The target is a DUF1330 domain-containing protein from Pseudomonas.

Target sequence: MHLIEIFLPLNTNDGTPQPVELFRRVREQLAEQFGGVTAFTRNPAKGISLLEGNERSEDDIIVYEVMVEAVDRLWWQSYKRDLEERFHQEKILIRAAAVKIIS

Starting minibinder sequence: MPKTPEEAFEGVEAFVGNPDLTEFVALVRATPEESSELAARIYEYFRRLRRSGELADYELDLTMKEIEEGVFRVKVRRYKN

The two are predicted to dock like this:
């Protein structure tokens, strides 16, 4: 089994929110193809109001997780490029990790 | 009867060329490797359409699922921007 993680920015590079429809379509597509998807926001950024000039600004991201038996590299590379175009990103991160299911 | 990967790709092209249709579905007899190559070919076709401006009014999604050994369901769905 492998866990696939797909990291998508919530905002475009100029700070405008991505259309909500883009995220809904990705969720539906992954669910239909892989039988299920988990989505959650990762935003480790906290406001640091105590340090002048050291404010941290991080783009919020959403992470989609799917479980697959084997990693089809050609398919995932093709899908990655499709997402990069739809989300207007030069590079979207997709990670694959081998996992064992505890039964 | 399941189609060959080439017949399925031709079906996708015909579907794209008819904007009144919202969904294309086909069963394809293919090995896992052949199905990956078909998916890559379809995604490359979508990229060319976007770059030529042909997808300005809508987008296309592809899903592929092995429904039994050696048979894949290929689905392409159109939705408006």

Nothing here has been tested at the bench: all structures and all effects on binding are computed predictions.

What does E59G, on the binder's second strand, do to the starting design?

Prediction: The edit is expected to reduce affinity greatly. Binder Glu59 rests against target Arg86, and with glycine there the binder has no reliable placement. Losing an acidic side chain beside the arginine is a likely cause. The starting design remains the parent sequence, the best so far and the basis of the next candidate.

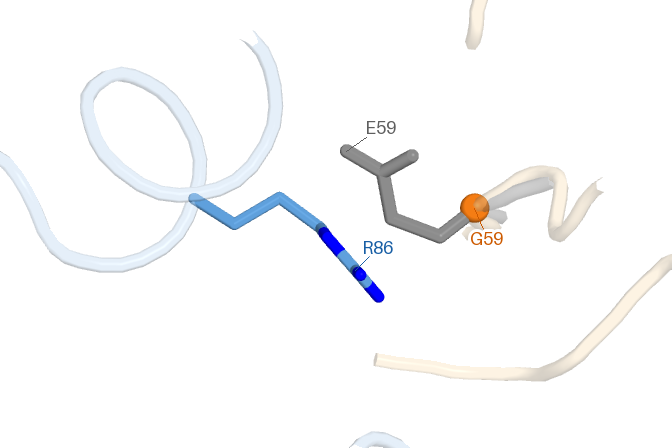
E59G overlaid on the parent pose near target Arg86, with the old side chain gray, the new one orange and target residues blue. Throughout, dashed lines are the polar contacts of just the one model drawn; the text follows the consensus of the predictions, so the two can differ.

How does R50N, in the binder's second helix, compare with the parent sequence?

Prediction: A large drop in affinity is expected. Binder Arg50 forms a salt bridge with target Asp82 and lies against Glu85, though close to the like charge of Arg86. Short, neutral asparagine probably cannot engage those acids, and no dependable complex emerges.

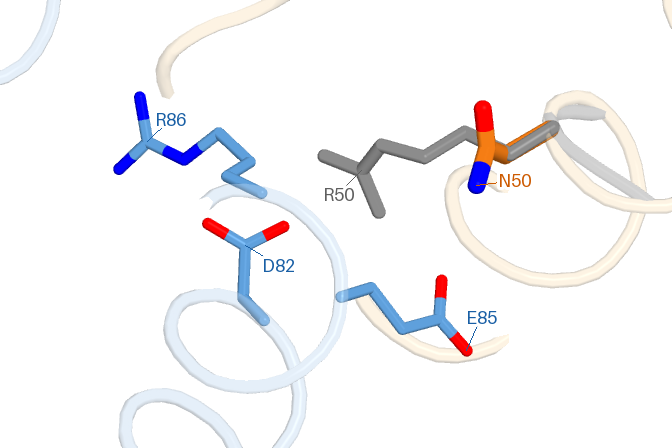
R50N superimposed on the parent pose, with target Asp82, Glu85 and Arg86.

What happens with E59L, a hydrophobic edit on the second strand?

Prediction: Leucine is expected to reduce affinity sharply. The binder's position becomes uncertain, as with glycine, which suggests that bulk alone cannot replace glutamate next to target Arg86.

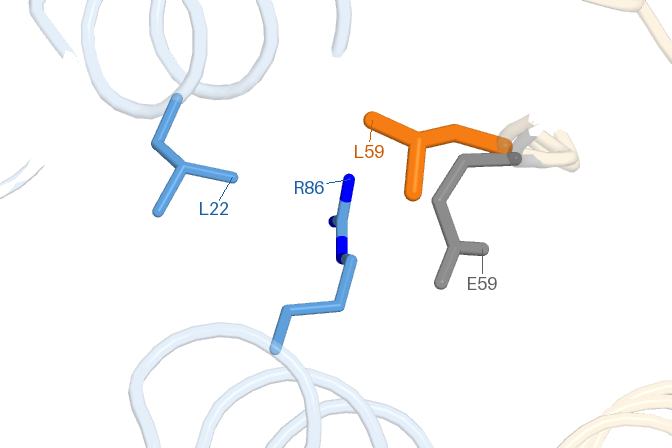
E59L overlaid on the parent pose, with target Leu22 and Arg86.

How does K75R, on the binder's third strand, fare?

Prediction: Affinity is expected to stay about level, and the edit is not kept. Arginine preserves the lysine's packing and salt bridge with target Glu32, so either cation seems to serve. Nearby, binder Thr63 gains a hydrogen bond to target Glu32 and loses its packing against Gln33.

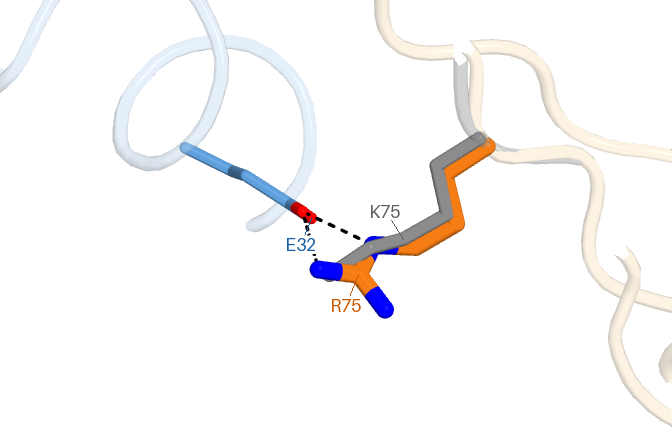
K75R beside target Glu32.

What follows from A39Y in the second helix?

Prediction: This candidate is expected to have much lower affinity. Binder Ala39 only grazes target Trp75, and the tyrosine version finds no convincing fit. There may be too little room for a ring.

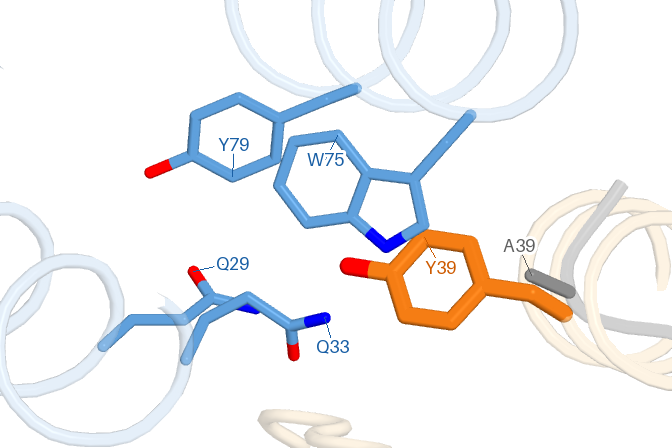
A39Y with target Gln29, Gln33, Trp75 and Tyr79.

What is the effect of S36D/R47E, which adds acids to the second helix?

Prediction: Together the edits are expected to reduce affinity severely, leaving the binding mode unresolved. Binder Ser36 hydrogen-bonds to target Asp72 and touches Leu74, while binder Arg47 lies against target Glu85, near Arg81. Each new acid could be repelled by a target acid, but their effects cannot be separated.

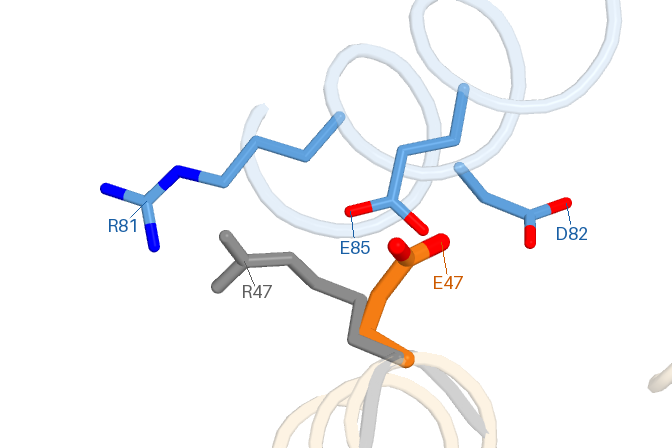
R47E placed on the parent pose, with target Arg81, Asp82 and Glu85.

How does the binder respond to M64T on its second strand?

Prediction: The edit is expected to enhance affinity, and this candidate becomes the parent sequence. Threonine keeps methionine's backbone hydrogen bond to target Gln33 and adds one through its hydroxyl, a plausible source of the gain. Elsewhere, binder Glu37 settles against target Leu74, and binder Tyr79 loses its hydrogen bond to target Arg86.

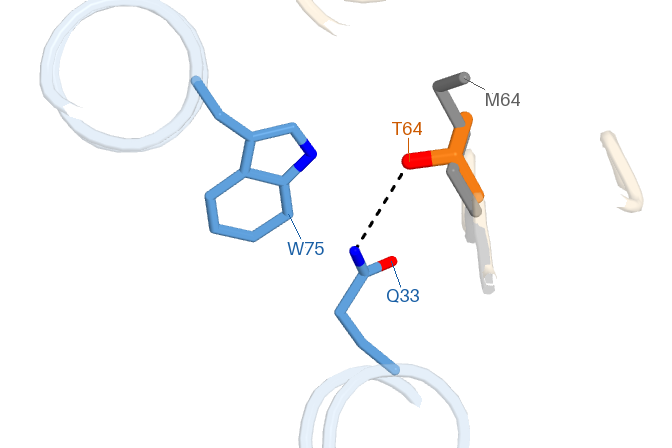
M64T with target Gln33 and Trp75.

What comes of Y43F/I67V, in the second helix and second strand respectively?

Prediction: Enhanced affinity is expected, and both edits join the parent sequence. Binder Tyr43 hydrogen-bonds to target Gln29 and sits against Ser78, Tyr79 and Asp82. Phenylalanine gives up that bond, keeps the packing and also reaches target Trp75, so this partly aromatic patch may prefer a nonpolar ring. Binder position 67 makes no lasting target contact with either side chain, though this candidate alone cannot divide the credit.

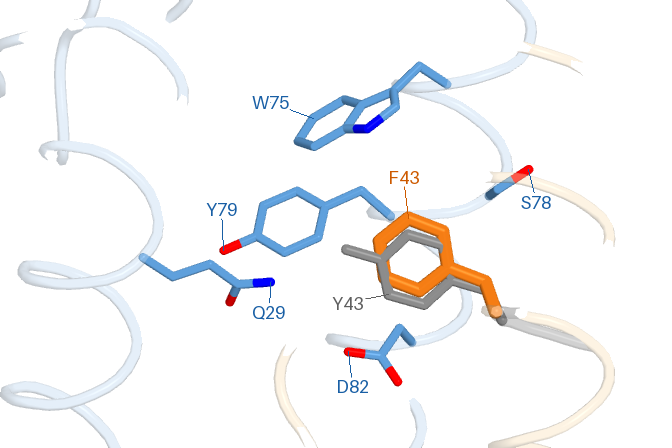
Y43F among target Gln29, Trp75, Ser78, Tyr79 and Asp82.

How does R50M/K65I, with hydrophobic side chains in the second helix and second strand, compare?

Prediction: The pair is expected to reduce affinity greatly. In the parent sequence, binder Arg50 now forms salt bridges with target Asp82 and Glu85, while binder Lys65 merely brushes target Glu32 and Gln33. The candidate cannot be placed reliably, perhaps because methionine offers length without charge, although K65I may contribute.

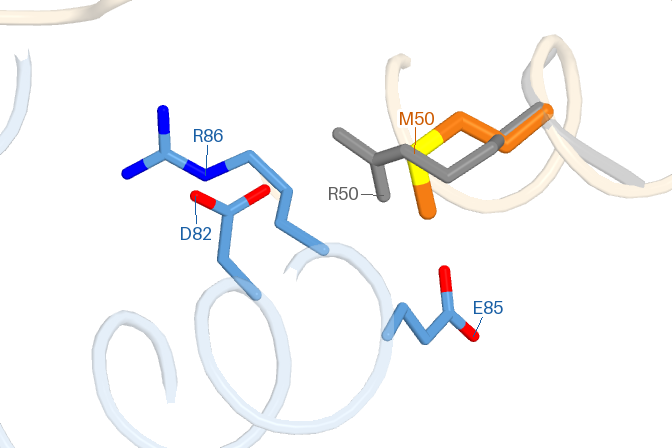
R50M overlaid on the parent pose, with target Asp82, Glu85 and Arg86.

What about R50Q/T64D, in the same helix and strand?

Prediction: Expected affinity falls steeply, and no clear binding mode remains. Glutamine cannot reproduce the salt bridges of binder Arg50. Binder Thr64, which in the current parent sequence hydrogen-bonds to target Trp75 and through its backbone to Gln33, gives way to a charged residue. Either edit could be responsible.

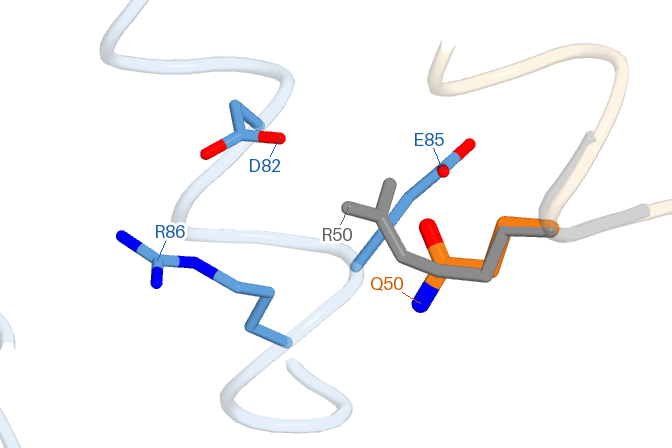
R50Q superimposed on the parent pose, with target Asp82, Glu85 and Arg86.

What does the charge reversal R77E do on the third strand?

Prediction: It is expected to leave affinity essentially unchanged, so the parent sequence stands. The salt bridge from binder Arg77 to target Glu32 is replaced by an encounter between like charges. A new salt bridge from binder Glu59 to target Arg86 and a hydrogen bond from binder Thr64 to target Gln33 may compensate.

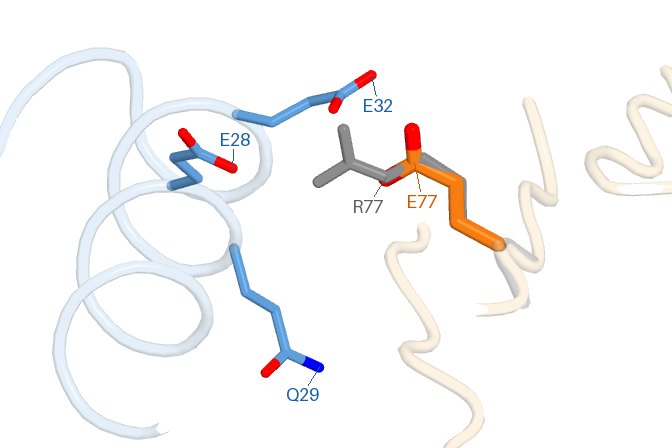
R77E with target Glu28, Gln29 and Glu32.

How does K65G, on the second strand, turn out?

Prediction: Glycine is expected to reduce affinity. The faint contact of binder Lys65 with target Glu32 and Gln33 disappears, and the side chain of binder Thr64 switches its hydrogen bond from target Trp75 to Gln33. Binder Glu37 and Glu59 gain contacts with target Leu74 and Arg86 respectively, so contacts do not readily explain the loss. Flexible glycine may loosen the strand.

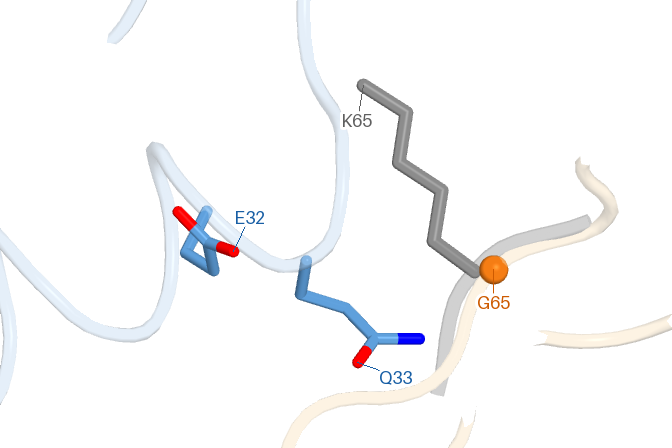
K65G near target Glu32 and Gln33.

What results from R50G/K65I, in the second helix and second strand?

Prediction: Far lower affinity is expected, with no trustworthy placement on the target. Glycine removes the side chain that pairs with target Asp82 and Glu85, and the outcome matches the other replacements of binder Arg50. The share due to isoleucine is unknown.

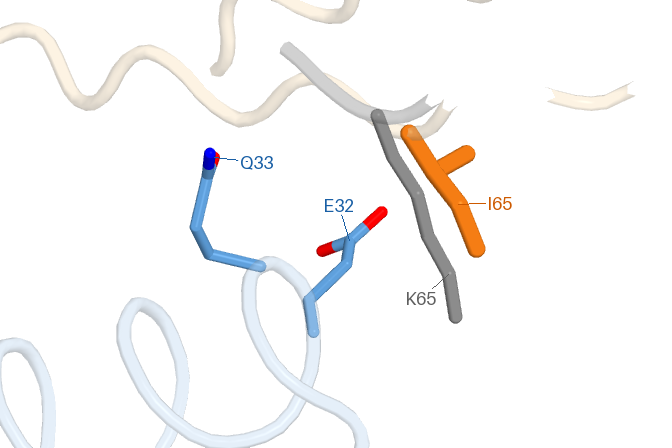
K65I overlaid on the parent pose, with target Glu32 and Gln33.

How does F43E, in the second helix, affect the design?

Prediction: It is expected to reduce affinity by a wide margin. The ring of binder Phe43 nestles against target Trp75, Ser78, Tyr79 and Asp82, whereas the glutamate version has no settled position. It probably forfeits that packing and brings a negative charge too near target Asp82.

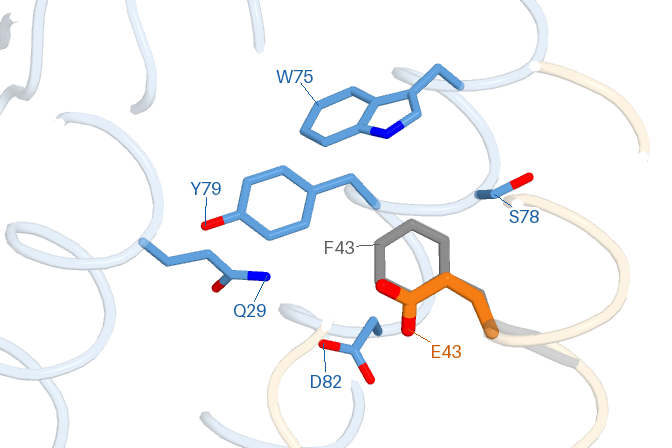
F43E placed on the parent pose, with target Gln29, Trp75, Ser78, Tyr79 and Asp82.

What does E37R, a charge reversal in the second helix, do?

Prediction: Arginine is expected to enhance affinity and is carried into the parent sequence. Binder Glu37 hardly reaches target Leu74, whereas Arg37 lies against it. No salt bridge appears, so the benefit may come from packing by the longer side chain.

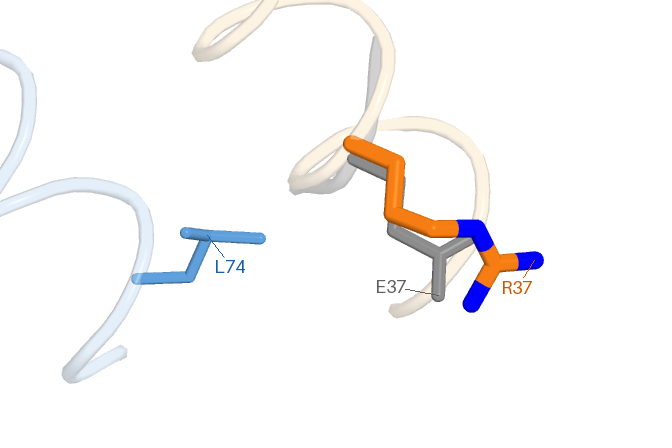
E37R beside target Leu74.

What happens when F43Y returns a hydroxyl to the second helix?

Prediction: Reduced affinity is expected. Tyrosine regains the hydrogen bond to target Gln29 but loses contact with Trp75. Binder Glu59 and Thr64 also pick up contacts, with target Arg86 and Gln33 respectively. This edit isolates position 43 and suggests that packing against the tryptophan is worth more than those gains.

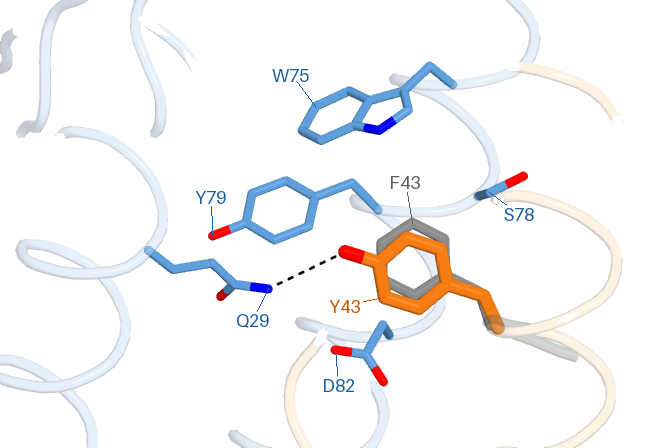
F43Y among target Gln29, Trp75, Ser78, Tyr79 and Asp82.

How does T63N/Y79E, on the binder's second and third strands, fare?

Prediction: The combination is expected to reduce affinity. Binder Thr63 rests on target Gln29 and Glu32; asparagine keeps the Glu32 contact and hydrogen-bonds to Gln33 and the Gln29 backbone. Binder Tyr79 lies against target Arg25; glutamate forms salt bridges with Arg24 and Arg25 but approaches acidic Glu28. Contacts around target Arg86 also rearrange, and binder Asp61 leaves target Gln29. The new polar bonds may not repay lost packing and the cost of shedding water, but neither edit can be singled out.

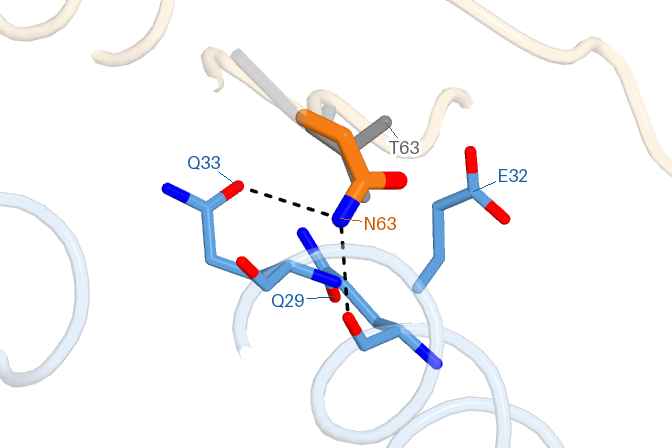
T63N with target Gln29, Glu32 and Gln33.

What is the outcome of F43Y/K80P, in the second helix and third strand?

Prediction: Affinity is expected to decline. Binder Tyr43 again trades contact with target Trp75 for a bond to Gln29. Proline, which lacks an amide hydrogen, loses the backbone hydrogen bond between binder Lys80 and target Arg25. Since F43Y is unfavorable alone, any added cost of proline is unclear.

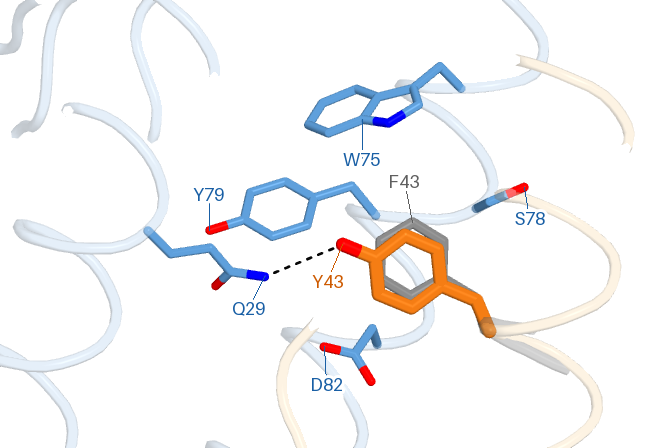
F43Y with target Gln29, Trp75, Ser78, Tyr79 and Asp82.

How does R73K, on the third strand, compare with the parent sequence?

Prediction: No appreciable change in affinity is expected, and the edit is not adopted. Binder Arg73 forms a salt bridge with target Glu32, which lysine scarcely reaches. Binder Lys75 pairs with the same acid, perhaps making this bridge dispensable.

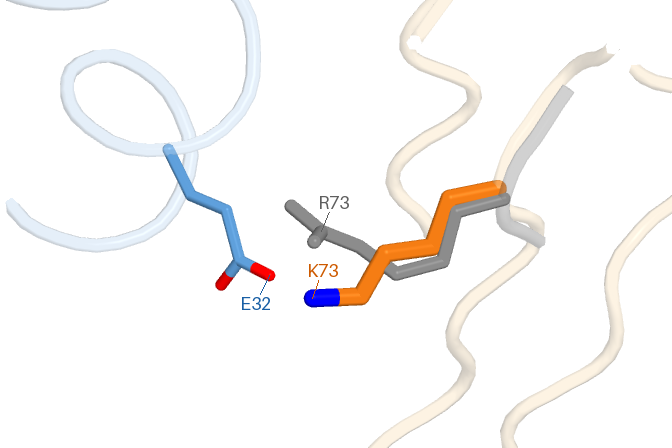
R73K near target Glu32.

The best design overall carries E37R/Y43F/M64T/I67V and is expected to have far higher affinity than the starting design.

Final sequence: MPKTPEEAFEGVEAFVGNPDLTEFVALVRATPEESSRLAARIFEYFRRLRRSGELADYELDLTTKEVEEGVFRVKVRRYKN

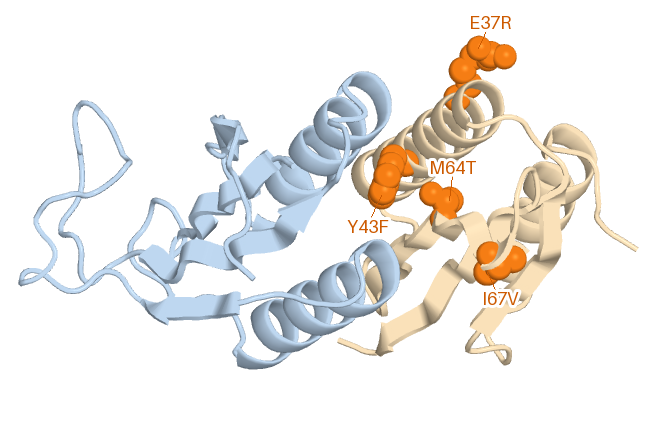
The final complex, with the target pale blue, the binder pale orange and side chains that differ from the start as orange spheres.

Along the binder's second helix, the predictions favor a nonpolar aromatic ring at position 43, against target Trp75, Ser78, Tyr79 and Asp82, and arginine at position 50, facing target Asp82 and Glu85. They also favor binder Arg37 beside target Leu74, where binder Ser36 and Ala40 sit too, and alanine over tyrosine at position 39.

On the strands, they favor glutamate at binder position 59 near target Arg86, although that contact comes and goes, and threonine at position 64, whose hydroxyl can bond to target Gln33 or Trp75. The backbones of binder Leu62 and Thr64 bond to target Gln29 and Gln33 respectively. The binder's basic residues around target Glu32 appear more tolerant, at least when edited singly.

The predictions argue against glycine at binder positions 59 and 65, leucine at 59, tyrosine or glutamate at 43, acids at 36 and 47 together, and giving up Arg50. They also caution against trading packing for polar contacts, since extra hydrogen bonds and salt bridges do not reliably raise expected affinity for this target.